# Mutating a minibinder against the benzoate 1,2-dioxygenase beta subunit

The starting design was a 66-residue minibinder lying along a strand and adjoining loop of its target, the benzoate 1,2-dioxygenase beta subunit from the pseudomallei group.

Target sequence: MKTIDLADIQAFLYRESRLLDDKAWDAWLDCYRADAVFWMPSWDDADALVTDPQREISLIYYPNRQGLEDRVFRIKTERSSATVPDTRTSHNIANVERESADGDVHTVRFNWHTLSYRYKTVSSYFGMSRYAIDFSGDAPKIVSKYVVLKNDYINQLIDIYHI

Starting design: QELRVYGYVLSPKQAINLNDSQEAIERAEDREATFREIYDFYSEYLEPGQRKRLKRILERAARRKR

Backbone model:
């Protein structure tokens, strides 16, 4: 069992965010274990987060990395079009806390906000995330990415590179 | 079981992915038909109360200006 401190966790989180901002899609995908769950639930009509992605609506839910790979492929295809301007993003992570550890898998939470620029307009997205990160191998791998978007979810299209 | 619309592949095992569903509708030439196809595909997997939520959300995507 490796000794992992908060600085190791922060370095990984900062790298994962930088890879999105730099549009380093393949390196970003490599931050994820092949079976990683990626989940951003929706807020229901009673202002509560849904709890069952199999029976309730999510903004994004992928039960393994294949969905992220498919989304990256679509992003790359769209970037080849001269008529679609690129989105510029800046991810900001704060208040990182380790909630638990189970062997080499550490569960951490943090607050985030992302500024996004497209069509001469700045948009902001913010919330909290909970990651389960496997430190057992040569490099850390995300096993679970749970994202709470605190903006009103339904009136804004949001993508994997905003979170 | 999969539904393929406008280059998107929707699957019950990937759960109800609202982001991909809304994008498929927004890109569709016939948004109303695409909305109904996605709604019908997912509705059998949803809890009873969630069907109305899905319909409302996808209708809004179909009406969003381009």
């Amino acid at each position: 069992m490796k000794t992992i401190d908060l600085a190791d966790i922060q370095a990984f989180l900062y790298r994962e965010s930088r890879l999105l901002d730099d549009k380093a899609w393949d390196a970003w995908l490599d931050c994820y274990r092949a079976d990683a769950v990626f989940w951003m639930p929706s807020w229901d009509d009673a202002d509560a987060l849904v709890t069952d992605p199999q029976r309730e609506i999510s903004l994004i839910y992928y039960p393994n990395r294949q969905g992220l790979e498919d989304r990256v492929f679509r992003i790359k295809t769209e970037r080849s079009s001269a008529t679609v301007p690129d989105t510029r993003t800046s991810h900001n992570i704060a208040n990182v806390e380790r909630e638990s550890a189970d062997g080499d898998v550490h569960t951490v939470r943090f607050n985030w906000h992302t500024l996004s620029y497209r069509y001469k307009t700045v948009s902001s997205y913010f919330g909290m995330s909970r990651y389960a990160i496997d430190f057992s191998g040569d490099a850390p791998k995300i096993v679970s990415k749970y994202v709470v978007l605190k903006n009103d979810y339904i009136n804004q299209l949001i993508d994997i590179y905003h979170i | 079981q999969e539904l393929r619309v406008y280059g998107y592949v929707l699957s019950p095992k990937q759960a109800i992915n609202l982001n991909d569903s809304q994008e498929a509708i927004e890109r569709a030439e016939d948004r109303e038909a695409t909305f109904r196809e996605i709604y019908d595909f997912y509705s059998e997997y949803l809890e009873p109360g969630q069907r109305k939520r899905l319909k409302r959300i996808l209708e809004r995507a179909a009406r969003r200006k381009r």

Binder I16, L18 and N19 paired their backbones with target S58 and L59. Binder D20 and E23, in helix 1, formed salt bridges with target R74 and R71, respectively, while helix 3 reached target D45 and I57. All structures and outcomes here are model predictions, untested by experiment. Each step mutated the baseline, the best design up to that point.

## Step 1: Y8→R and L18→M

Binder Y8, in strand 2, rested on target R74, and L18 on target I57 and L59. Predicted binding was essentially unchanged, and the baseline stayed. The variant could not be placed reliably, so neither mutation can be interpreted structurally.

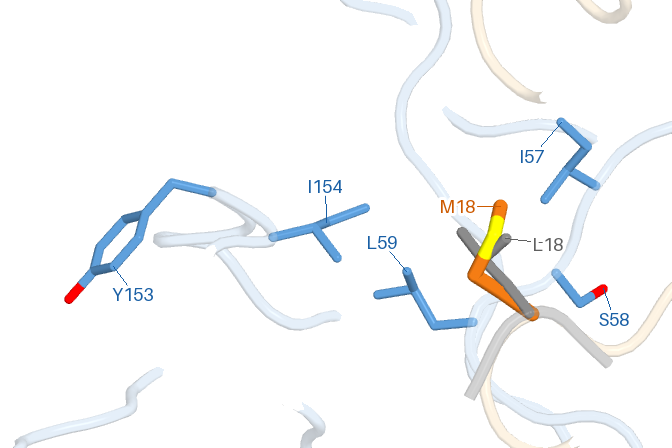
L18→M near target I57, S58 and L59, with the old side chain gray, the new one orange and target residues blue. Dashes in these pictures mark polar contacts in a single prediction; only those that persist from model to model count as bonds in the text.

## Step 2: L46→W and R60→L

Binder loop residue L46 touched target E56, while R60 in helix 3 grazed target I154 and N155. Computed binding went down, and the pair was dropped. With the pose uncertain, the contacts offered no explanation.

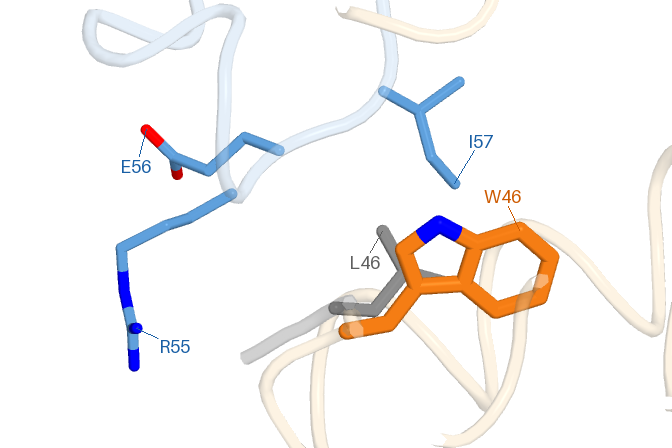
L46→W overlaid on the earlier pose, beside target R55, E56 and I57.

## Step 3: I16→Y

Binder loop residue I16 lay against target I57 and shared a backbone hydrogen bond with target S58. Tyrosine was predicted to destabilize the complex and was not kept. No dependable pose emerged, though the ring may have fitted poorly beside target I57.

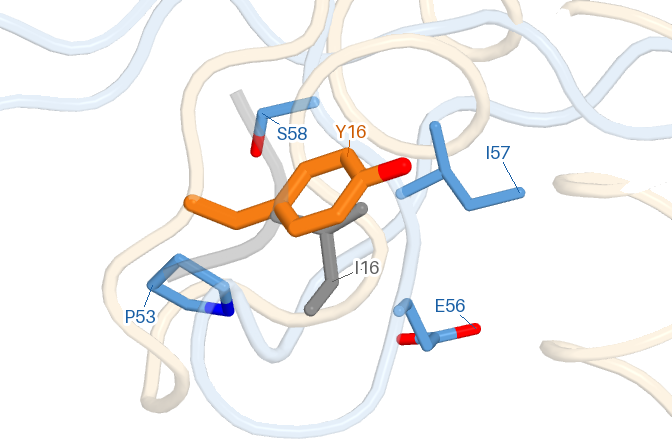
I16→Y overlaid on the earlier pose, near target P53, I57 and S58.

## Step 4: N19→T and Q50→N

Binder N19, in helix 1, hydrogen-bonded to the backbones of target L59 and I158. Binder Q50, in helix 3, touched target E56 and bonded to the target I57 backbone. Predicted binding was stronger, and both mutations entered the baseline.

T19 kept the backbone pairing, added a hydrogen bond to the target L59 backbone and packed against target I60, while N50 only brushed the target. Threonine's hydroxyl and methyl groups plausibly suit this strand, but the credit cannot be divided between the mutations.

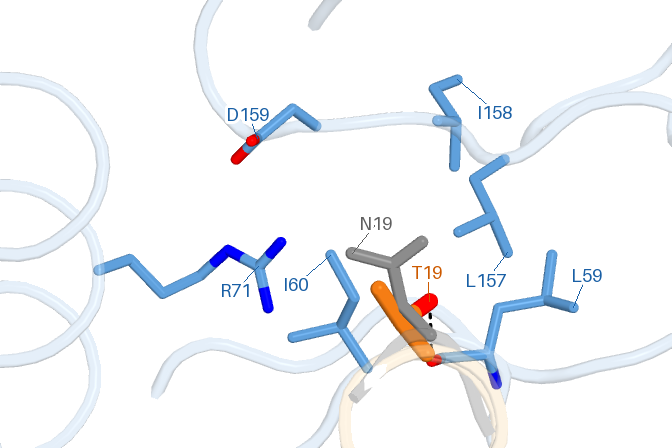
N19→T with target L59, I60 and I158.

## Step 5: L18→M

Binder L18, still against target I57 and L59, now changed alone. Computed binding went down sharply, so leucine stayed. The pose was unreliable, but flexible methionine may fill this site less well. The neutral result in step 1 suggests that its cost depends on the rest of the binder.

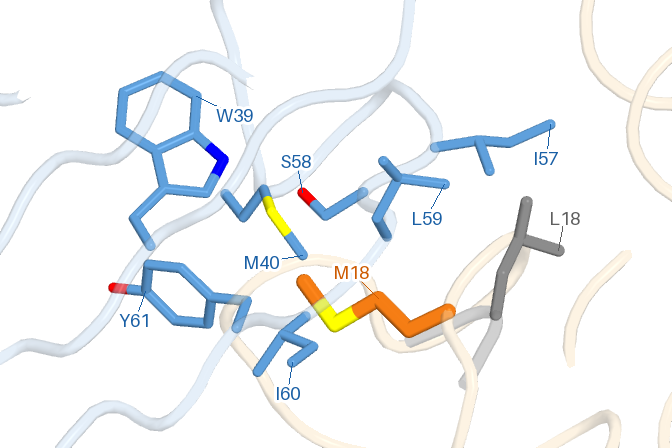
L18→M overlaid on the earlier pose, near target I57, S58 and L59.

## Step 6: Q14→G

Binder loop residue Q14 leaned on target P63. With glycine, predicted binding was much weaker, and the baseline held. No trustworthy structure resulted; removing the side chain may have cost contact or loosened the loop.

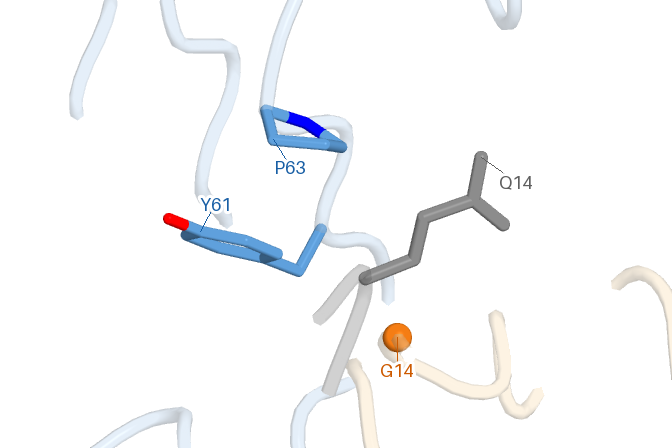
Q14→G overlaid on the earlier pose, beside target Y61 and P63.

## Step 7: D20→S

In the baseline, binder D20 hydrogen-bonded to target Y62 and formed salt bridges with target R71 and R74. Serine was predicted to destabilize the complex greatly and was discarded. Its placement was uncertain, but losing the negative charge beside those arginines is a likely cause.

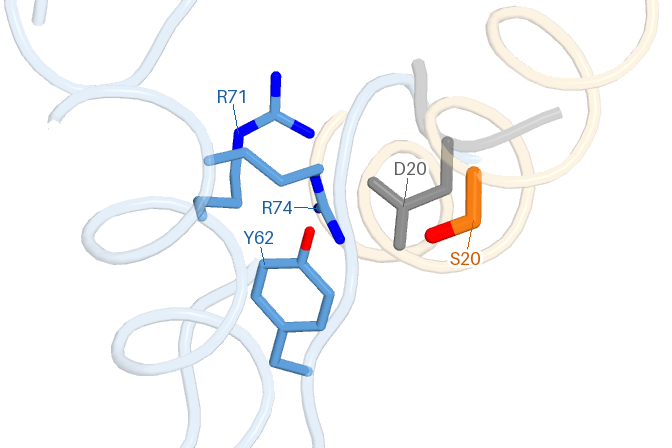
D20→S overlaid on the earlier pose, with target Y62, R71 and R74.

## Step 8: N17→S and L54→Y

Binder loop residue N17 touched target I60 and bonded to the target Y61 backbone, while L54 in helix 3 met target I57. Computed binding went down, and neither mutation was kept. Without a reliable pose, the cause remained unclear.

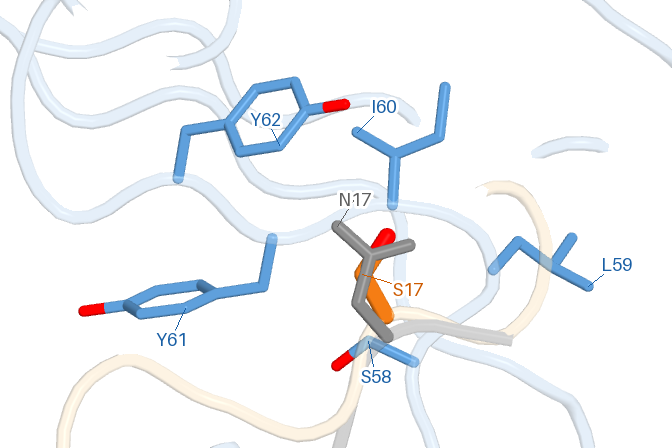
N17→S near target I60, Y61 and Y62.

## Step 9: A15→G

Binder loop residue A15 sat against target P53 and Y61. Predicted binding became much stronger, and glycine joined the baseline.

G15 itself made little contact, but binder I16 now reached target R55 and E56, and binder E47 regained a backbone hydrogen bond to target R55, lost in step 4. Glycine's backbone freedom may have let the loop settle closer, outweighing a lost salt bridge between binder R53 and target D45.

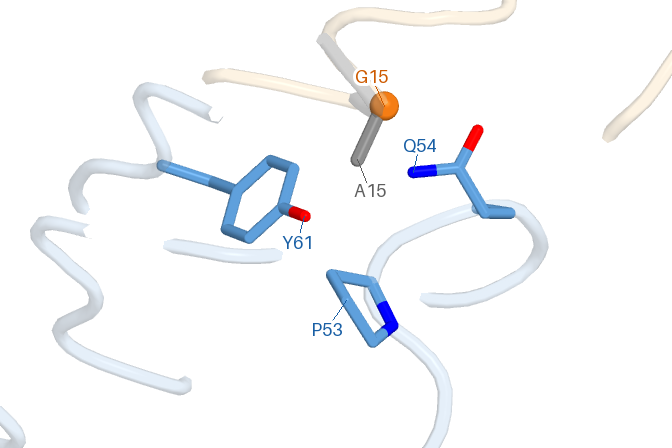
A15→G beside target P53, Q54 and Y61.

## Step 10: L18→Q

Binder L18 covered target I57 and L59. Glutamine sent computed binding far down and was rejected. It kept the backbone bond to target S58 and contact with L59, but lost I57. As with methionine, an unbranched side chain seemed a poor substitute, and a polar amide probably suits this hydrophobic patch badly.

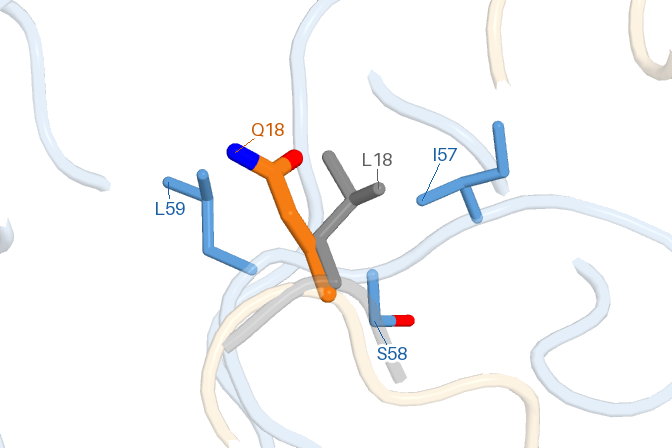
L18→Q with target I57, S58 and L59.

## Step 11: R60→P

Binder R60 by now rested on target N155. Predicted binding was weaker with proline, so arginine remained. Binder P60 made no lasting contact, and because proline lacks a backbone NH, it may also have disturbed helix 3.

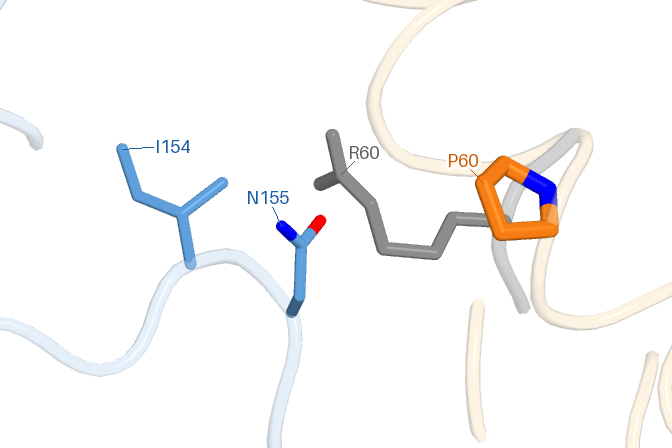
R60→P near target I154 and N155.

## Step 12: I16→L

Binder I16 contacted target R55, E56 and I57, with backbone bonds to target P53 and S58. The swap was predicted to destabilize the complex severely and was dropped. Of those partners, L16 retained only P53 and I57. Leucine and isoleucine are isomers, so shape probably mattered more than size.

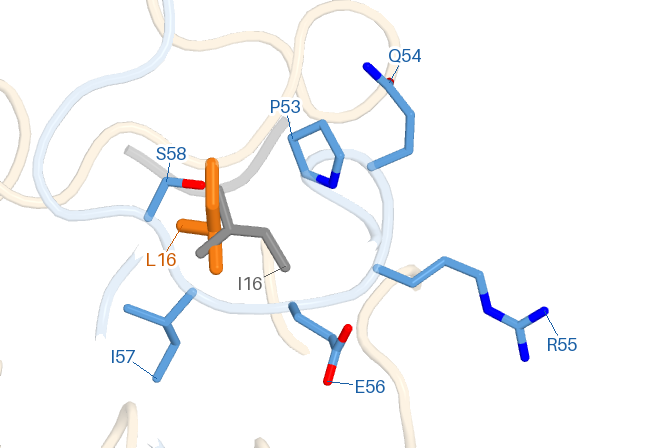
I16→L along target P53 through S58.

## Step 13: Q14→R

Binder Q14 still lay on target P63. Computed binding went up, and arginine was carried forward. R14 formed a salt bridge with target D70, although binder I16 lost its backbone bond to target P53. The long, positive side chain probably helped by offering a charge pairing that glutamine and glycine could not.

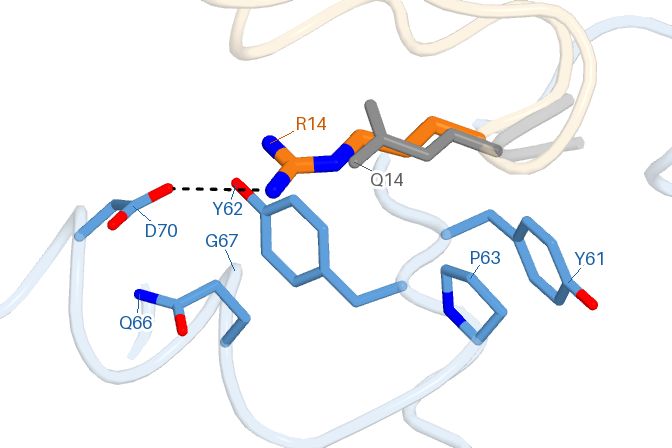
Q14→R near target P63 and D70.

## Step 14: T19→A

Binder T19 hydrogen-bonded to target L59 and touched target I60. Alanine gave weaker predicted binding, so threonine stayed. A19 preserved the backbone pairing and packing but lost the side-chain hydrogen bond, suggesting that the hydroxyl contributed. The bridge from binder R14 to target D70 also disappeared.

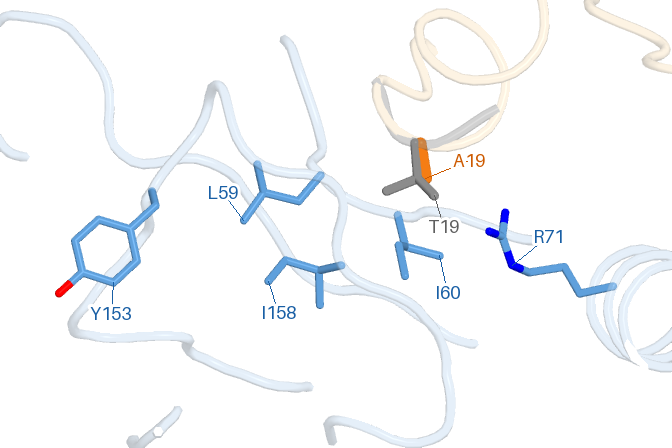
T19→A beside target L59 and I60.

## Step 15: I16→F and Y45→R

Binder I16 lay across target R55, E56 and I57, while Y45 in helix 2 skimmed target Q54 and R55. Computed binding went down steeply, and the baseline stood. F16 gained target Q54 but lost I57, and binder R45 remained peripheral. A misfit at position 16 would match the tyrosine and leucine results, though R45 may share the blame.

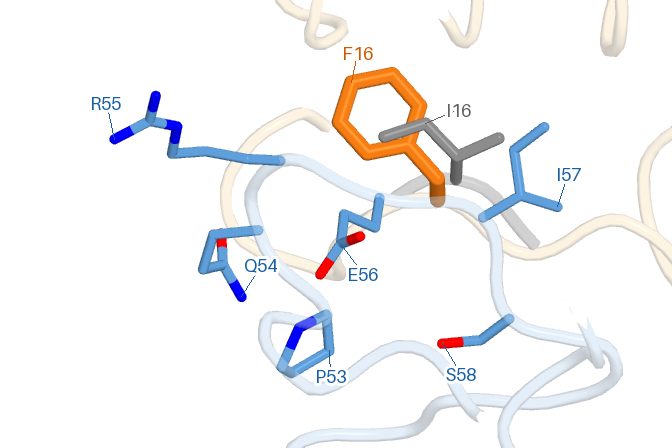
I16→F along target P53 through S58.

## Step 16: D20→E

Binder D20 engaged target Y62, R71 and R74. Glutamate was predicted to destabilize the complex and was set aside. E20 held on to target Y62 but lost the salt bridges, probably because its extra methylene misplaced the charge.

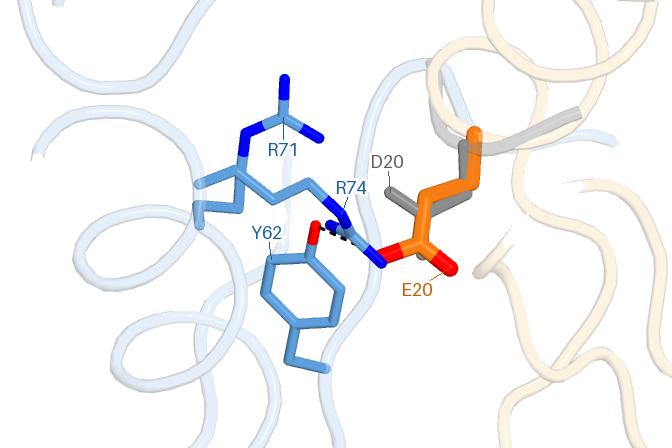
D20→E with target Y62, R71 and R74.

## Step 17: E47→F and L54→Y

Binder loop residue E47 made a salt bridge and a backbone bond with target R55, and binder L54 touched target I57. Predicted binding was far weaker, and neither mutation survived. F47 kept the backbone bond and reached target E56 but lost the salt bridge, while Y54 still met target I57. The lost charge pairing may have mattered, but so may Y54, which was also present in step 8.

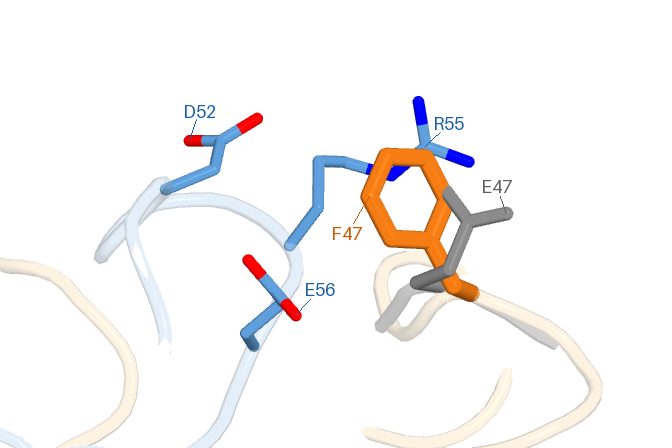
E47→F near target D52, R55 and E56.

## Step 18: R14→D

Binder R14 was paired with target D70. Reversing the charge drove computed binding far down, so arginine was retained. D14 touched target P63 and made no salt bridge; repulsion from target D70 may have added to the loss.

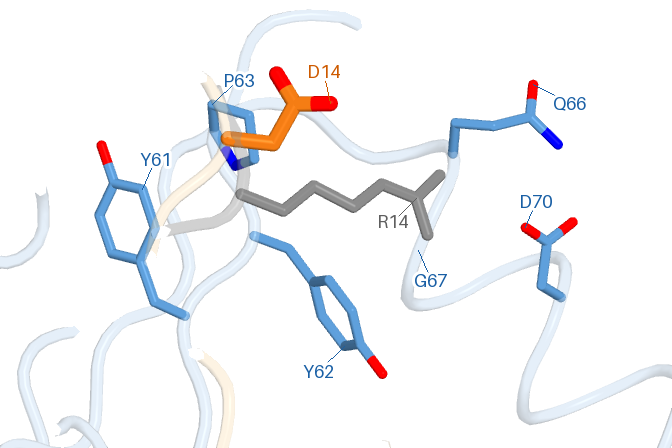
R14→D near target P63 and D70.

## The resulting design

The best design was the baseline from step 13, carrying Q14→R, A15→G, N19→T and Q50→N. Its predicted binding was much stronger than the starting design's, and its interface was modelled with confidence.

Final sequence: QELRVYGYVLSPKRGINLTDSQEAIERAEDREATFREIYDFYSEYLEPGNRKRLKRILERAARRKR

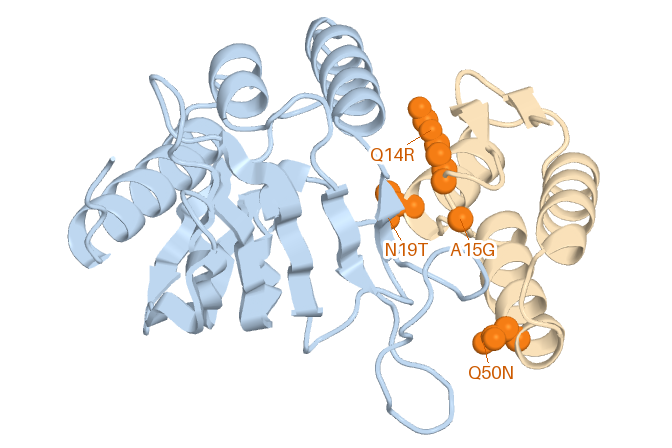
The final complex, with the target pale blue, the binder pale orange and side chains that differ from the start as orange spheres.

## What this target wants

The predictions favor a binder that pairs its backbone with target S58 and L59 and covers target I57 and L59 with branched hydrophobic side chains, here binder I16 and L18. Around that core, they favor glycine at binder position 15 and threonine at 19, whose hydroxyl can bond to the target strand. Charges appear to need both sign and reach: arginine at binder position 14 for target D70, aspartate at 20 for target R71 and R74, and, less certainly, glutamate at 47 for target R55.

In the binder, the predictions argue against aromatics or leucine at 16, glutamine and probably methionine at 18, glycine or aspartate at 14, alanine at 19, serine or glutamate at 20, and proline at 60. At positions 16 and 20, even conservative substitutions weakened predicted binding.